Side-chain substitutions in an antibody against a TusA-related sulfurtransferase

The target is a TusA-related sulfurtransferase from Proteinivoraceae, possibly a single domain of it: MRKLDARGLACPEPLLMFKRELDLGGSFQLTVDSNVAKENISRFCNSKGVKYQLEEEGAEYTFKVGS

The starting Fv, with heavy chain (HC) and light chain (LC) each numbered sequentially: VH: QVQLVQSGAELKKPGSSVKVSCKASGYTSTYYTMNWVKQAPGQGLEWIGRIITRFDETHYNQDFKDKATLTVDKSTNTAYMELSSLRSEDTAVYYCARQGPDDTYDWGQGTLVTVSS VL: DIQMTQSPSTLSASVGDRVTITCKASENIFGSLSWYQQKPGKAPKLLIYGATYLHTGVPSRFSGSGSGTDFTLTISSLQPDDFATYYCGQFADYPLTFGQGTKVEVK

Folding the sequences together gives this model.
């Protein structure tokens, strides 16, 4: 499972990273540390029918796709 | 608390270049993105580009790709924008704007660059 | 490029009025939109980030709403300090782009 770290990155970088990994297919996870990035990735997934699990730990959010 | 202080106003002749500085203070993280924005007299805001200091990555608006060069000196926490081959249409106030991971923005006070023959 | 179109370009209002400024994106930007206030001779000042989040120190009479392509900045009761030019800016994709601005002036 690929593990991507988008903490400390300003938009649009976290969503662009997520889209690139999604296009590769298979399983991955991506961690962000902002509410805006978390909300935008969630909205993107919902609009495209992408299934994901979201884990919250402190101020960090981890999206898991394909697991 | 982050504070951005830009270098002073510049009066330049056509064909010359200028380097505008933007010094960050109160800054505790190495993870930030510095944007540069142009505002011509009486006009709106136009994004020039950004530098992502964590990765030394730059992204330019295509309209400024051959005009602006963005750099950062991490040792002094100072970002720079160099404008080359100055023309009268480059007359504007130039802002630096720091974008944190929560997508908030802090703006510098602006630097007026006047290009006049 | 994502185009940002603000309405109106100029708005005349009185103290106490409810002011609504709209911003429309040419494609889905989700919530990747900020609102800025700018007074003559001053740098822009962040009001709202992520479409709806009020920035620290901004009066609660300011609010942002919208998602996707249609966004609104509302001032519930205009104060003398609120006469300014307002910009939206998107950060959903490169190049980053701004609306053309809305000048709120004394009626």
């Amino acid at each position: 499972m690929r593990k991507l770290d988008a903490r400390g990155l300003a938009c649009p970088e976290p969503l662009l990273m997520f889209k690139r990994e999604l296009d590769l297919g298979g399983s991955f996870q991506l961690t962000v540390d902002s509410n805006v990035a978390k909300e935008n990735i969630s909205r993107f997934c919902n609009s495209k029918g992408v299934k994901y699990q979201l884990e919250e730990e402190g101020a960090e959010y981890t999206f898991k796709v394909g697991s | 608390q982050v504070q951005l202080v830009q270098s002073g106003a510049e009066l330049k002749k056509p064909g010359s270049s200028v380097k505008v500085s933007c010094k960050a203070s109160g800054y505790t993280s190495t993870y930030y993105t510095m944007n540069w924005v142009k505002q011509a007299p009486g006009q709106g805001l136009e994004w020039i580009g950004r530098i992502i200091t964590r990765f030394d990555e730059t992204h330019y608006n295509q309209d400024f790709k051959d005009k602006a060069t963005l750099t950062v000196d991490k040792s002094t926490n100072t970002a720079y924008m160099e404008l080359s081959s100055l023309r009268s249409e480059d007359t504007a106030v130039y802002y630096c704007a720091r974008q944190g991971p929560d997508d908030t923005y802090d703006w510098g006070q602006g630097t007026l660059v006047t290009v006049s023959s | 490029d994502i185009q940002m179109t603000q309405s109106p370009s100029t708005l005349s209002a009185s103290v106490g009025d409810r002011v609504t400024i709209t911003c429309k994106a040419s494609e889905n930007i989700f919530g990747s939109l900020s609102w800025y206030q700018q007074k003559p001779g001053k740098a822009p000042k962040l009001l709202i980030y992520g479409a709806t989040y009020l920035h620290t120190g901004v009066p609660s009479r300011f609010s942002g709403s919208g998602s996707g392509t249609d966004f609104t900045l509302t001032i519930s009761s205009l104060q003398p300090d609120d006469f300014a030019t307002y910009y939206c800016g998107q950060f959903a994709d490169y190049p980053l782009t701004f609306g053309q601005g809305t000048k709120v002036e004394v009626k």

Every structure and binding outcome described here is computed rather than measured.

The first variant carries HC I52V, shortening a CDR-H2 side chain that rests against target E13. Evaluated for its predicted effect on binding, the substitution is neutral, and the starting design remains the current lead. Valine still reaches E13, so the extra carbon of isoleucine appears dispensable.

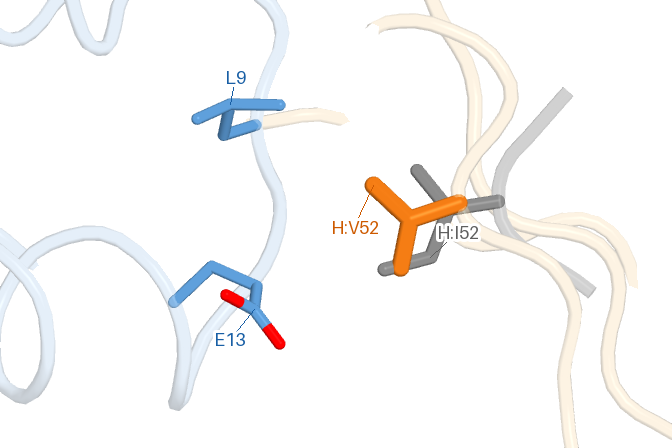
HC I52V beside target L9 and E13, with the old side chain gray, the new one orange and target residues blue. Only one of the repeated predictions is pictured each time, with dashes for its possible hydrogen bonds; the text counts only contacts that most of the models share.

Next comes HC R50Y/Q99Y with LC F30V. HC R50 and Q99 hydrogen-bond to the backbone of target C11, Q99 also touches target A10, and LC F30 lies against target L15, R43 and F44. Judged against the current lead, the set confers greatly diminished predicted binding. No reliable bound arrangement emerges. Replacing backbone partners while shrinking an aromatic contact may remove too much, but the effects cannot be separated.

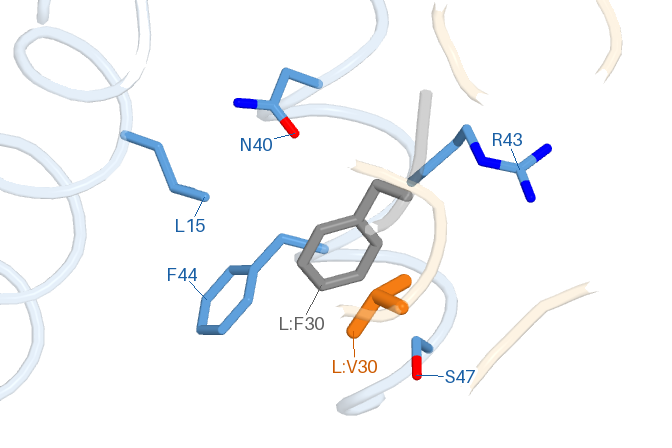
LC F30V near target L15, R43 and F44.

Another variant combines HC I52V/D103Y with LC F30H. Alongside the HC I52 and LC F30 contacts already described, it alters HC D103, which bonds to the target C11 backbone and touches C11 and V36. With these substitutions in place, affinity is expected to be much lower. HC Y103 finds no stable partner, LC H30 misses target L15, and HC R50 and Q99 release the C11 backbone. Since I52V is tolerated alone, suspicion falls on the other two changes.

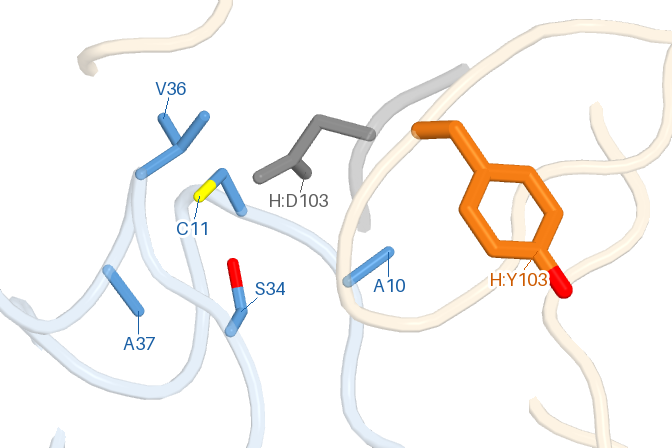
HC D103Y near target A10, C11 and V36.

LC F30Y adds a hydroxyl to the CDR-L1 ring that covers target L15, R43 and F44. The predicted effect is favorable, and this variant becomes the current lead. Tyrosine keeps those contacts and also packs against target N40. A ring with a polar tip probably suits this helical surface, where hydrophobic and polar side chains mingle.

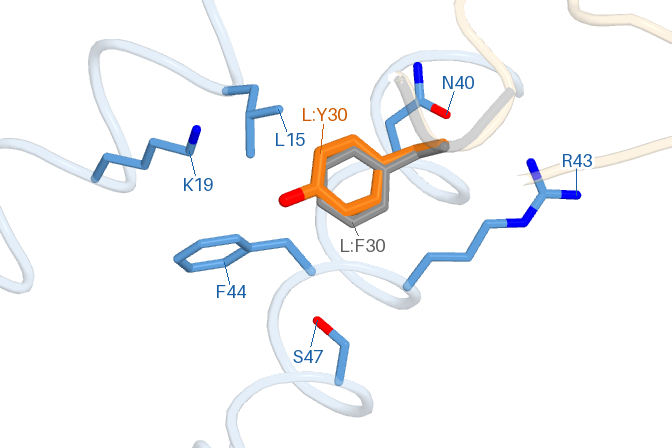
LC F30Y among target L15, N40, R43 and F44.

LC Y49I replaces a framework ring that leans on target V36. Relative to the current lead, it confers far weaker modelled binding. Isoleucine still touches V36, but contacts shift elsewhere: the LC gains hydrogen bonds to target R43, while HC D103 loses target C11 and HC P101 loses target G8. The tyrosine may therefore help set the orientation of the whole Fv.

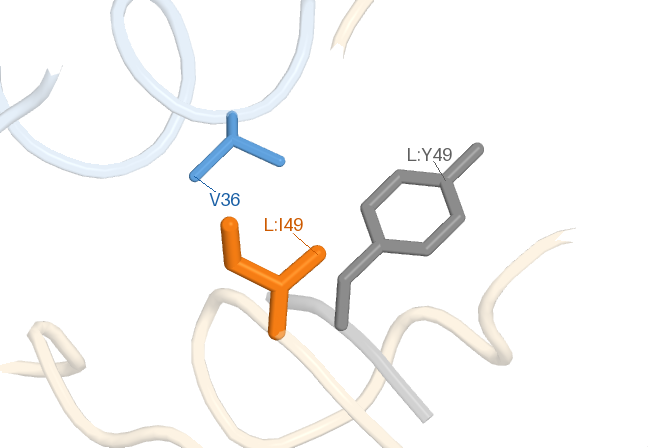
LC Y49I next to target V36.

HC R54H alters an arginine that, in the current lead, forms a salt bridge with target D5, bonds to the D5 and R7 backbones and touches L9. Predicted affinity is essentially unchanged, and the arginine stays. Histidine bonds to the target G8 backbone and packs against G8 and L9, which may offset the lost salt bridge.

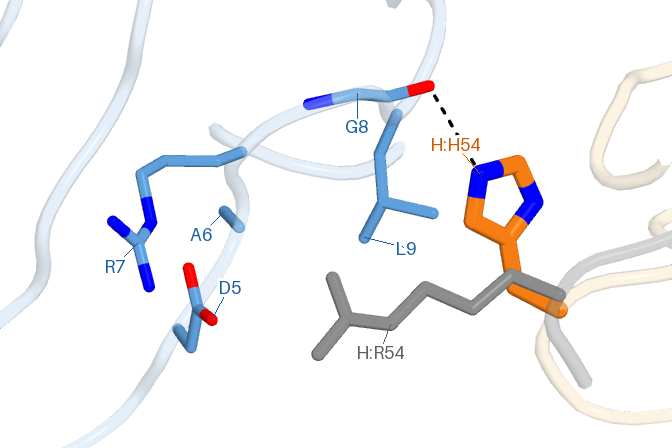
HC R54H beside target D5, R7, G8 and L9.

LC Y30K/G50R/Y53F changes the ring over target L15, N40, R43 and F44, a glycine grazing target V36, and a tyrosine that contacts V36 and hydrogen-bonds to target E39. The computed verdict is strongly unfavorable. The complex cannot be modelled with confidence. New positive charges near target R43, crowding at LC 50 and loss of the hydroxyl at LC 53 are all possible causes.

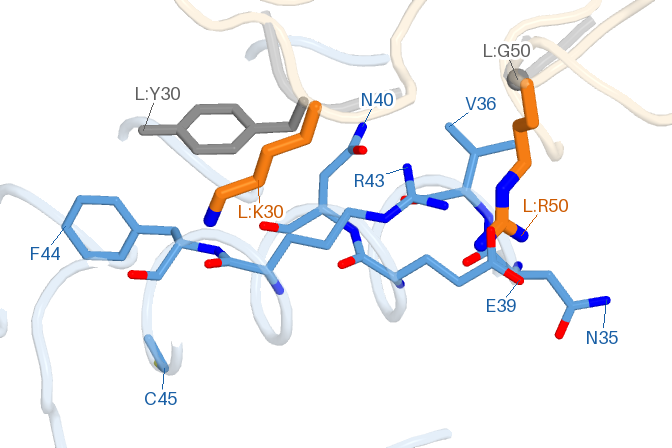
LC Y30K/G50R, overlaid on the earlier design's pose, near target V36, E39, N40 and R43.

HC D103Y is now paired with LC Y94R. The aspartate bonds to target S34 and the C11 backbone; the tyrosine lies against target P12, E13 and L16 and bonds to E13. Against the current lead, the pair confers sharply reduced predicted binding. Again no dependable pose results. Both variants containing D103Y fare badly, suggesting that a bulky ring fits poorly there, although neither isolates it.

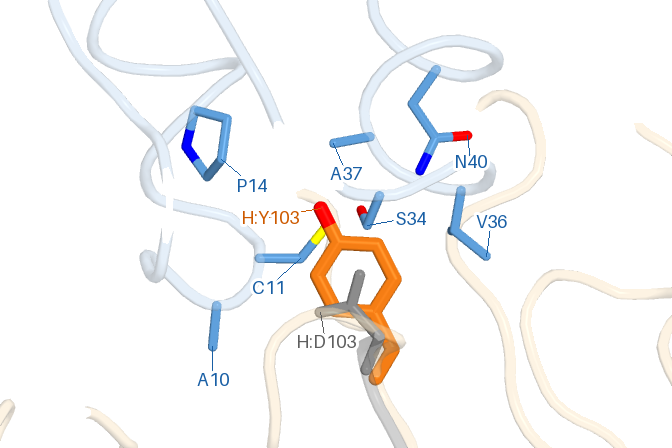
HC D103Y near target C11, S34 and V36.

LC Y30W/G31D/S32Y enlarges three consecutive residues that all contact target N40, G31 through a backbone hydrogen bond and S32 through another hydrogen bond. Once they are replaced, expected affinity is far lower. With no credible complex to inspect, one can only infer that the loop becomes too bulky or that the aspartate sits unfavorably near target E39.

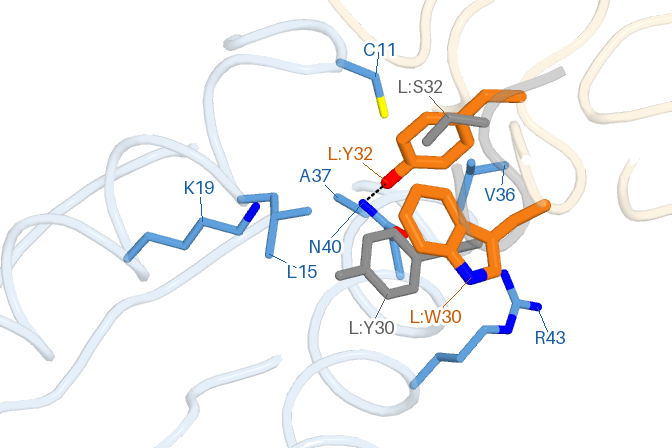
LC Y30W/S32Y near target L15, N40 and R43.

HC G100T/P101K changes CDR-H3, where the glycine brushes target A10 and the proline rests on target G8. The prediction is favorable, and both substitutions enter the current lead. Threonine still only skims A10. Lysine keeps G8, packs against target D33 and bonds to its backbone, while its own backbone bonds to target S34. These gains may outweigh the S34 and V36 contacts that HC D103 loses, though neither substitution is tested alone.

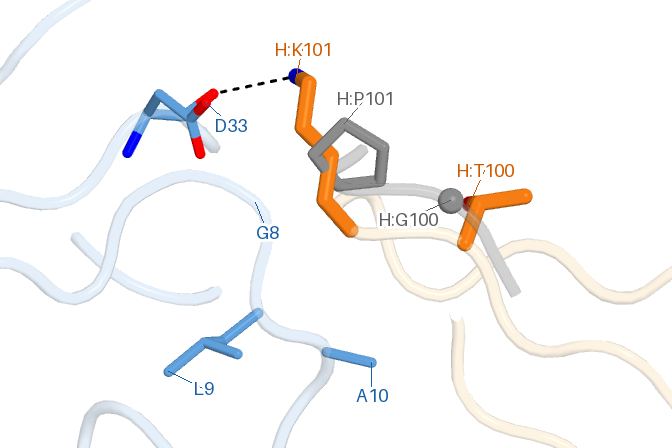
HC G100T/P101K near target G8, A10 and D33.

LC S32M replaces the serine that hydrogen-bonds to target N40. Compared with the current lead, it confers no appreciable change in predicted binding and is not kept. Methionine packs against target C11, P12, L15 and N40, but the N40 bonds from LC 31 and 32 disappear. Hydrophobic contact seems to compensate for polar contact.

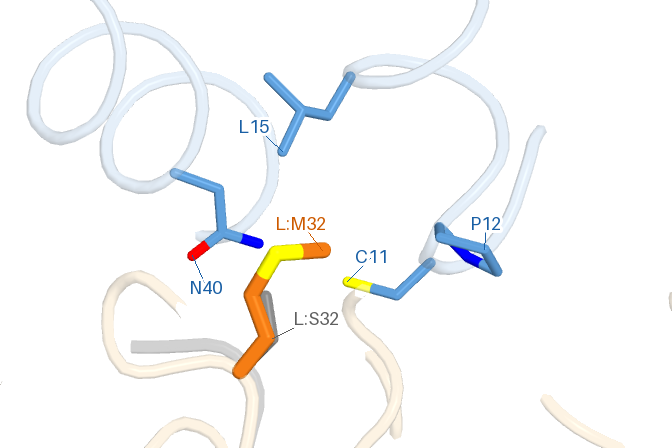
LC S32M among target C11, P12, L15 and N40.

The next variant joins HC T100E to LC I29L/G31V. HC T100 skims target A10, LC I29 has no lasting target contact, and the LC G31 backbone bonds to target N40. With all three present, affinity is predicted to be higher, and this becomes the current lead. LC V31 retains the backbone bond and packs against target E39 and R43, while LC S67 gains a bond to R43. LC L29 only grazes N40, and HC E100 makes no consistent contact. The added packing is a plausible explanation, but credit belongs to the set.

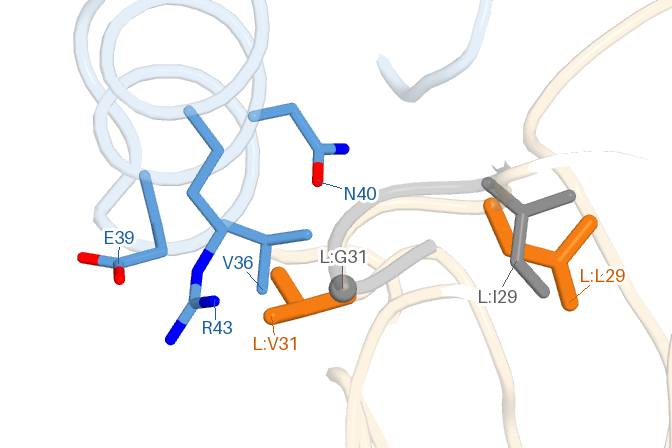
LC I29L/G31V near target E39, N40 and R43.

LC Y94F removes the hydroxyl from the CDR-L3 ring that contacts target P12, E13 and L16. The modelled effect is unfavorable. Phenylalanine keeps P12 and L16 but loses E13, as does HC I52. The hydrogen bond from the hydroxyl to the E13 carboxylate probably secures this part of the interface.

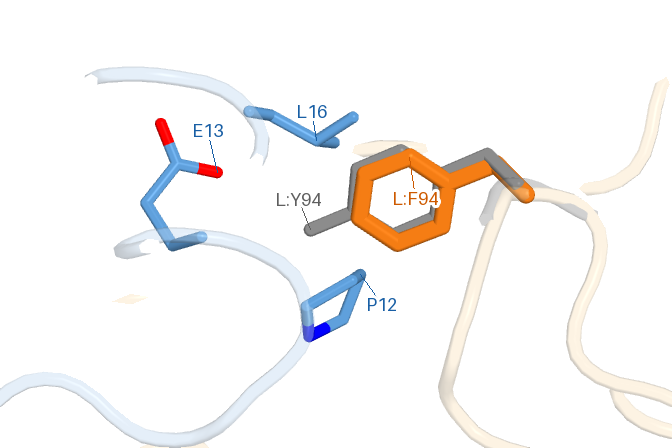
LC Y94F beside target P12, E13 and L16.

LC S32M/F91Q alters the serine bonded to target N40 and a ring resting on target C11. Set against the current lead, it confers about the same predicted binding and is not adopted. Methionine packs against target C11, P12 and N40, glutamine still touches C11, and HC D102 takes over the C11 backbone bond from D103. An aromatic at LC 91 appears optional in this setting.

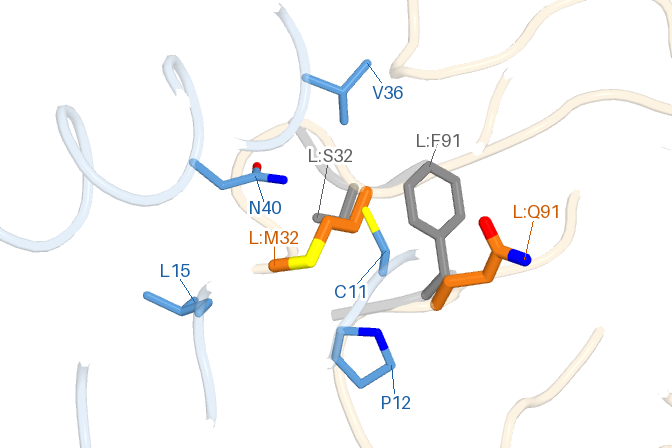
LC S32M/F91Q near target C11, P12 and N40.

HC E100T with LC V31G/F91Q changes a glutamate without a stable partner, the valine against target E39 and R43, and the ring on target C11. Expected affinity is about unchanged, so the current lead stands. LC G31 makes only slight contact and Q91 keeps C11, while HC K101 regains bonds to target D33 and S34. These may compensate, and the result cautions against crediting LC V31 alone for the earlier gain.

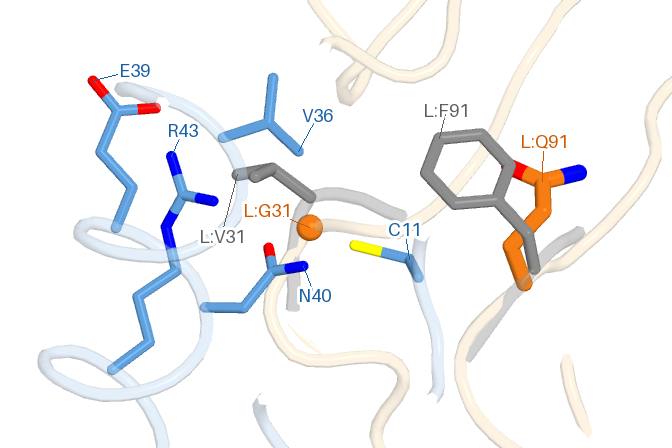
LC V31G/F91Q near target C11, E39, N40 and R43.

The best design carries HC G100E/P101K and LC I29L/F30Y/G31V. It has a confidently modelled interface and is predicted to bind far better than the start, although HC E100 and K101 make no firm target contacts that would explain their roles.

Its sequence is: VH: QVQLVQSGAELKKPGSSVKVSCKASGYTSTYYTMNWVKQAPGQGLEWIGRIITRFDETHYNQDFKDKATLTVDKSTNTAYMELSSLRSEDTAVYYCARQEKDDTYDWGQGTLVTVSS VL: DIQMTQSPSTLSASVGDRVTITCKASENLYVSLSWYQQKPGKAPKLLIYGATYLHTGVPSRFSGSGSGTDFTLTISSLQPDDFATYYCGQFADYPLTFGQGTKVEVK

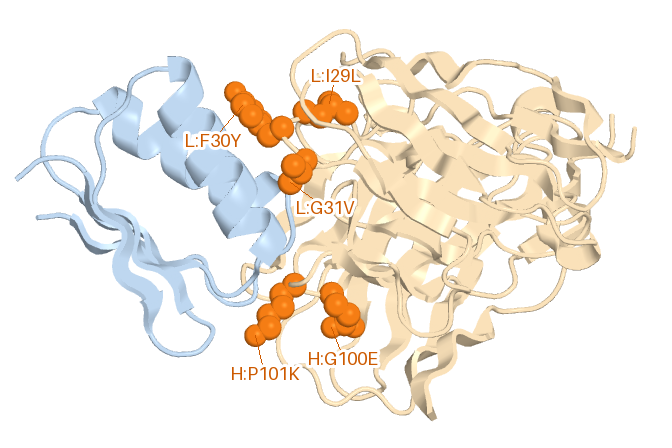
The final complex, with the target pale blue, the binder pale orange and side chains that differ from the start as orange spheres.

For this target, the predictions favor tyrosine at three positions: LC 30 over target L15, N40, R43 and F44; LC 49 against target V36; and LC 94, donating a hydrogen bond to target E13. They also favor keeping polar partners for the target C11 backbone, supplied by HC R50 and D103, and contact with target N40 from LC 31 and 32. There is latitude for valine at HC 52, histidine at HC 54, methionine at LC 32 and, in the combinations tried, glutamine at LC 91. The predictions argue against isoleucine at LC 49 and phenylalanine at LC 94 and, on the less direct evidence of combined substitutions, against bulky rings at HC 50, 99 and 103 or giving up the tyrosine at LC 30.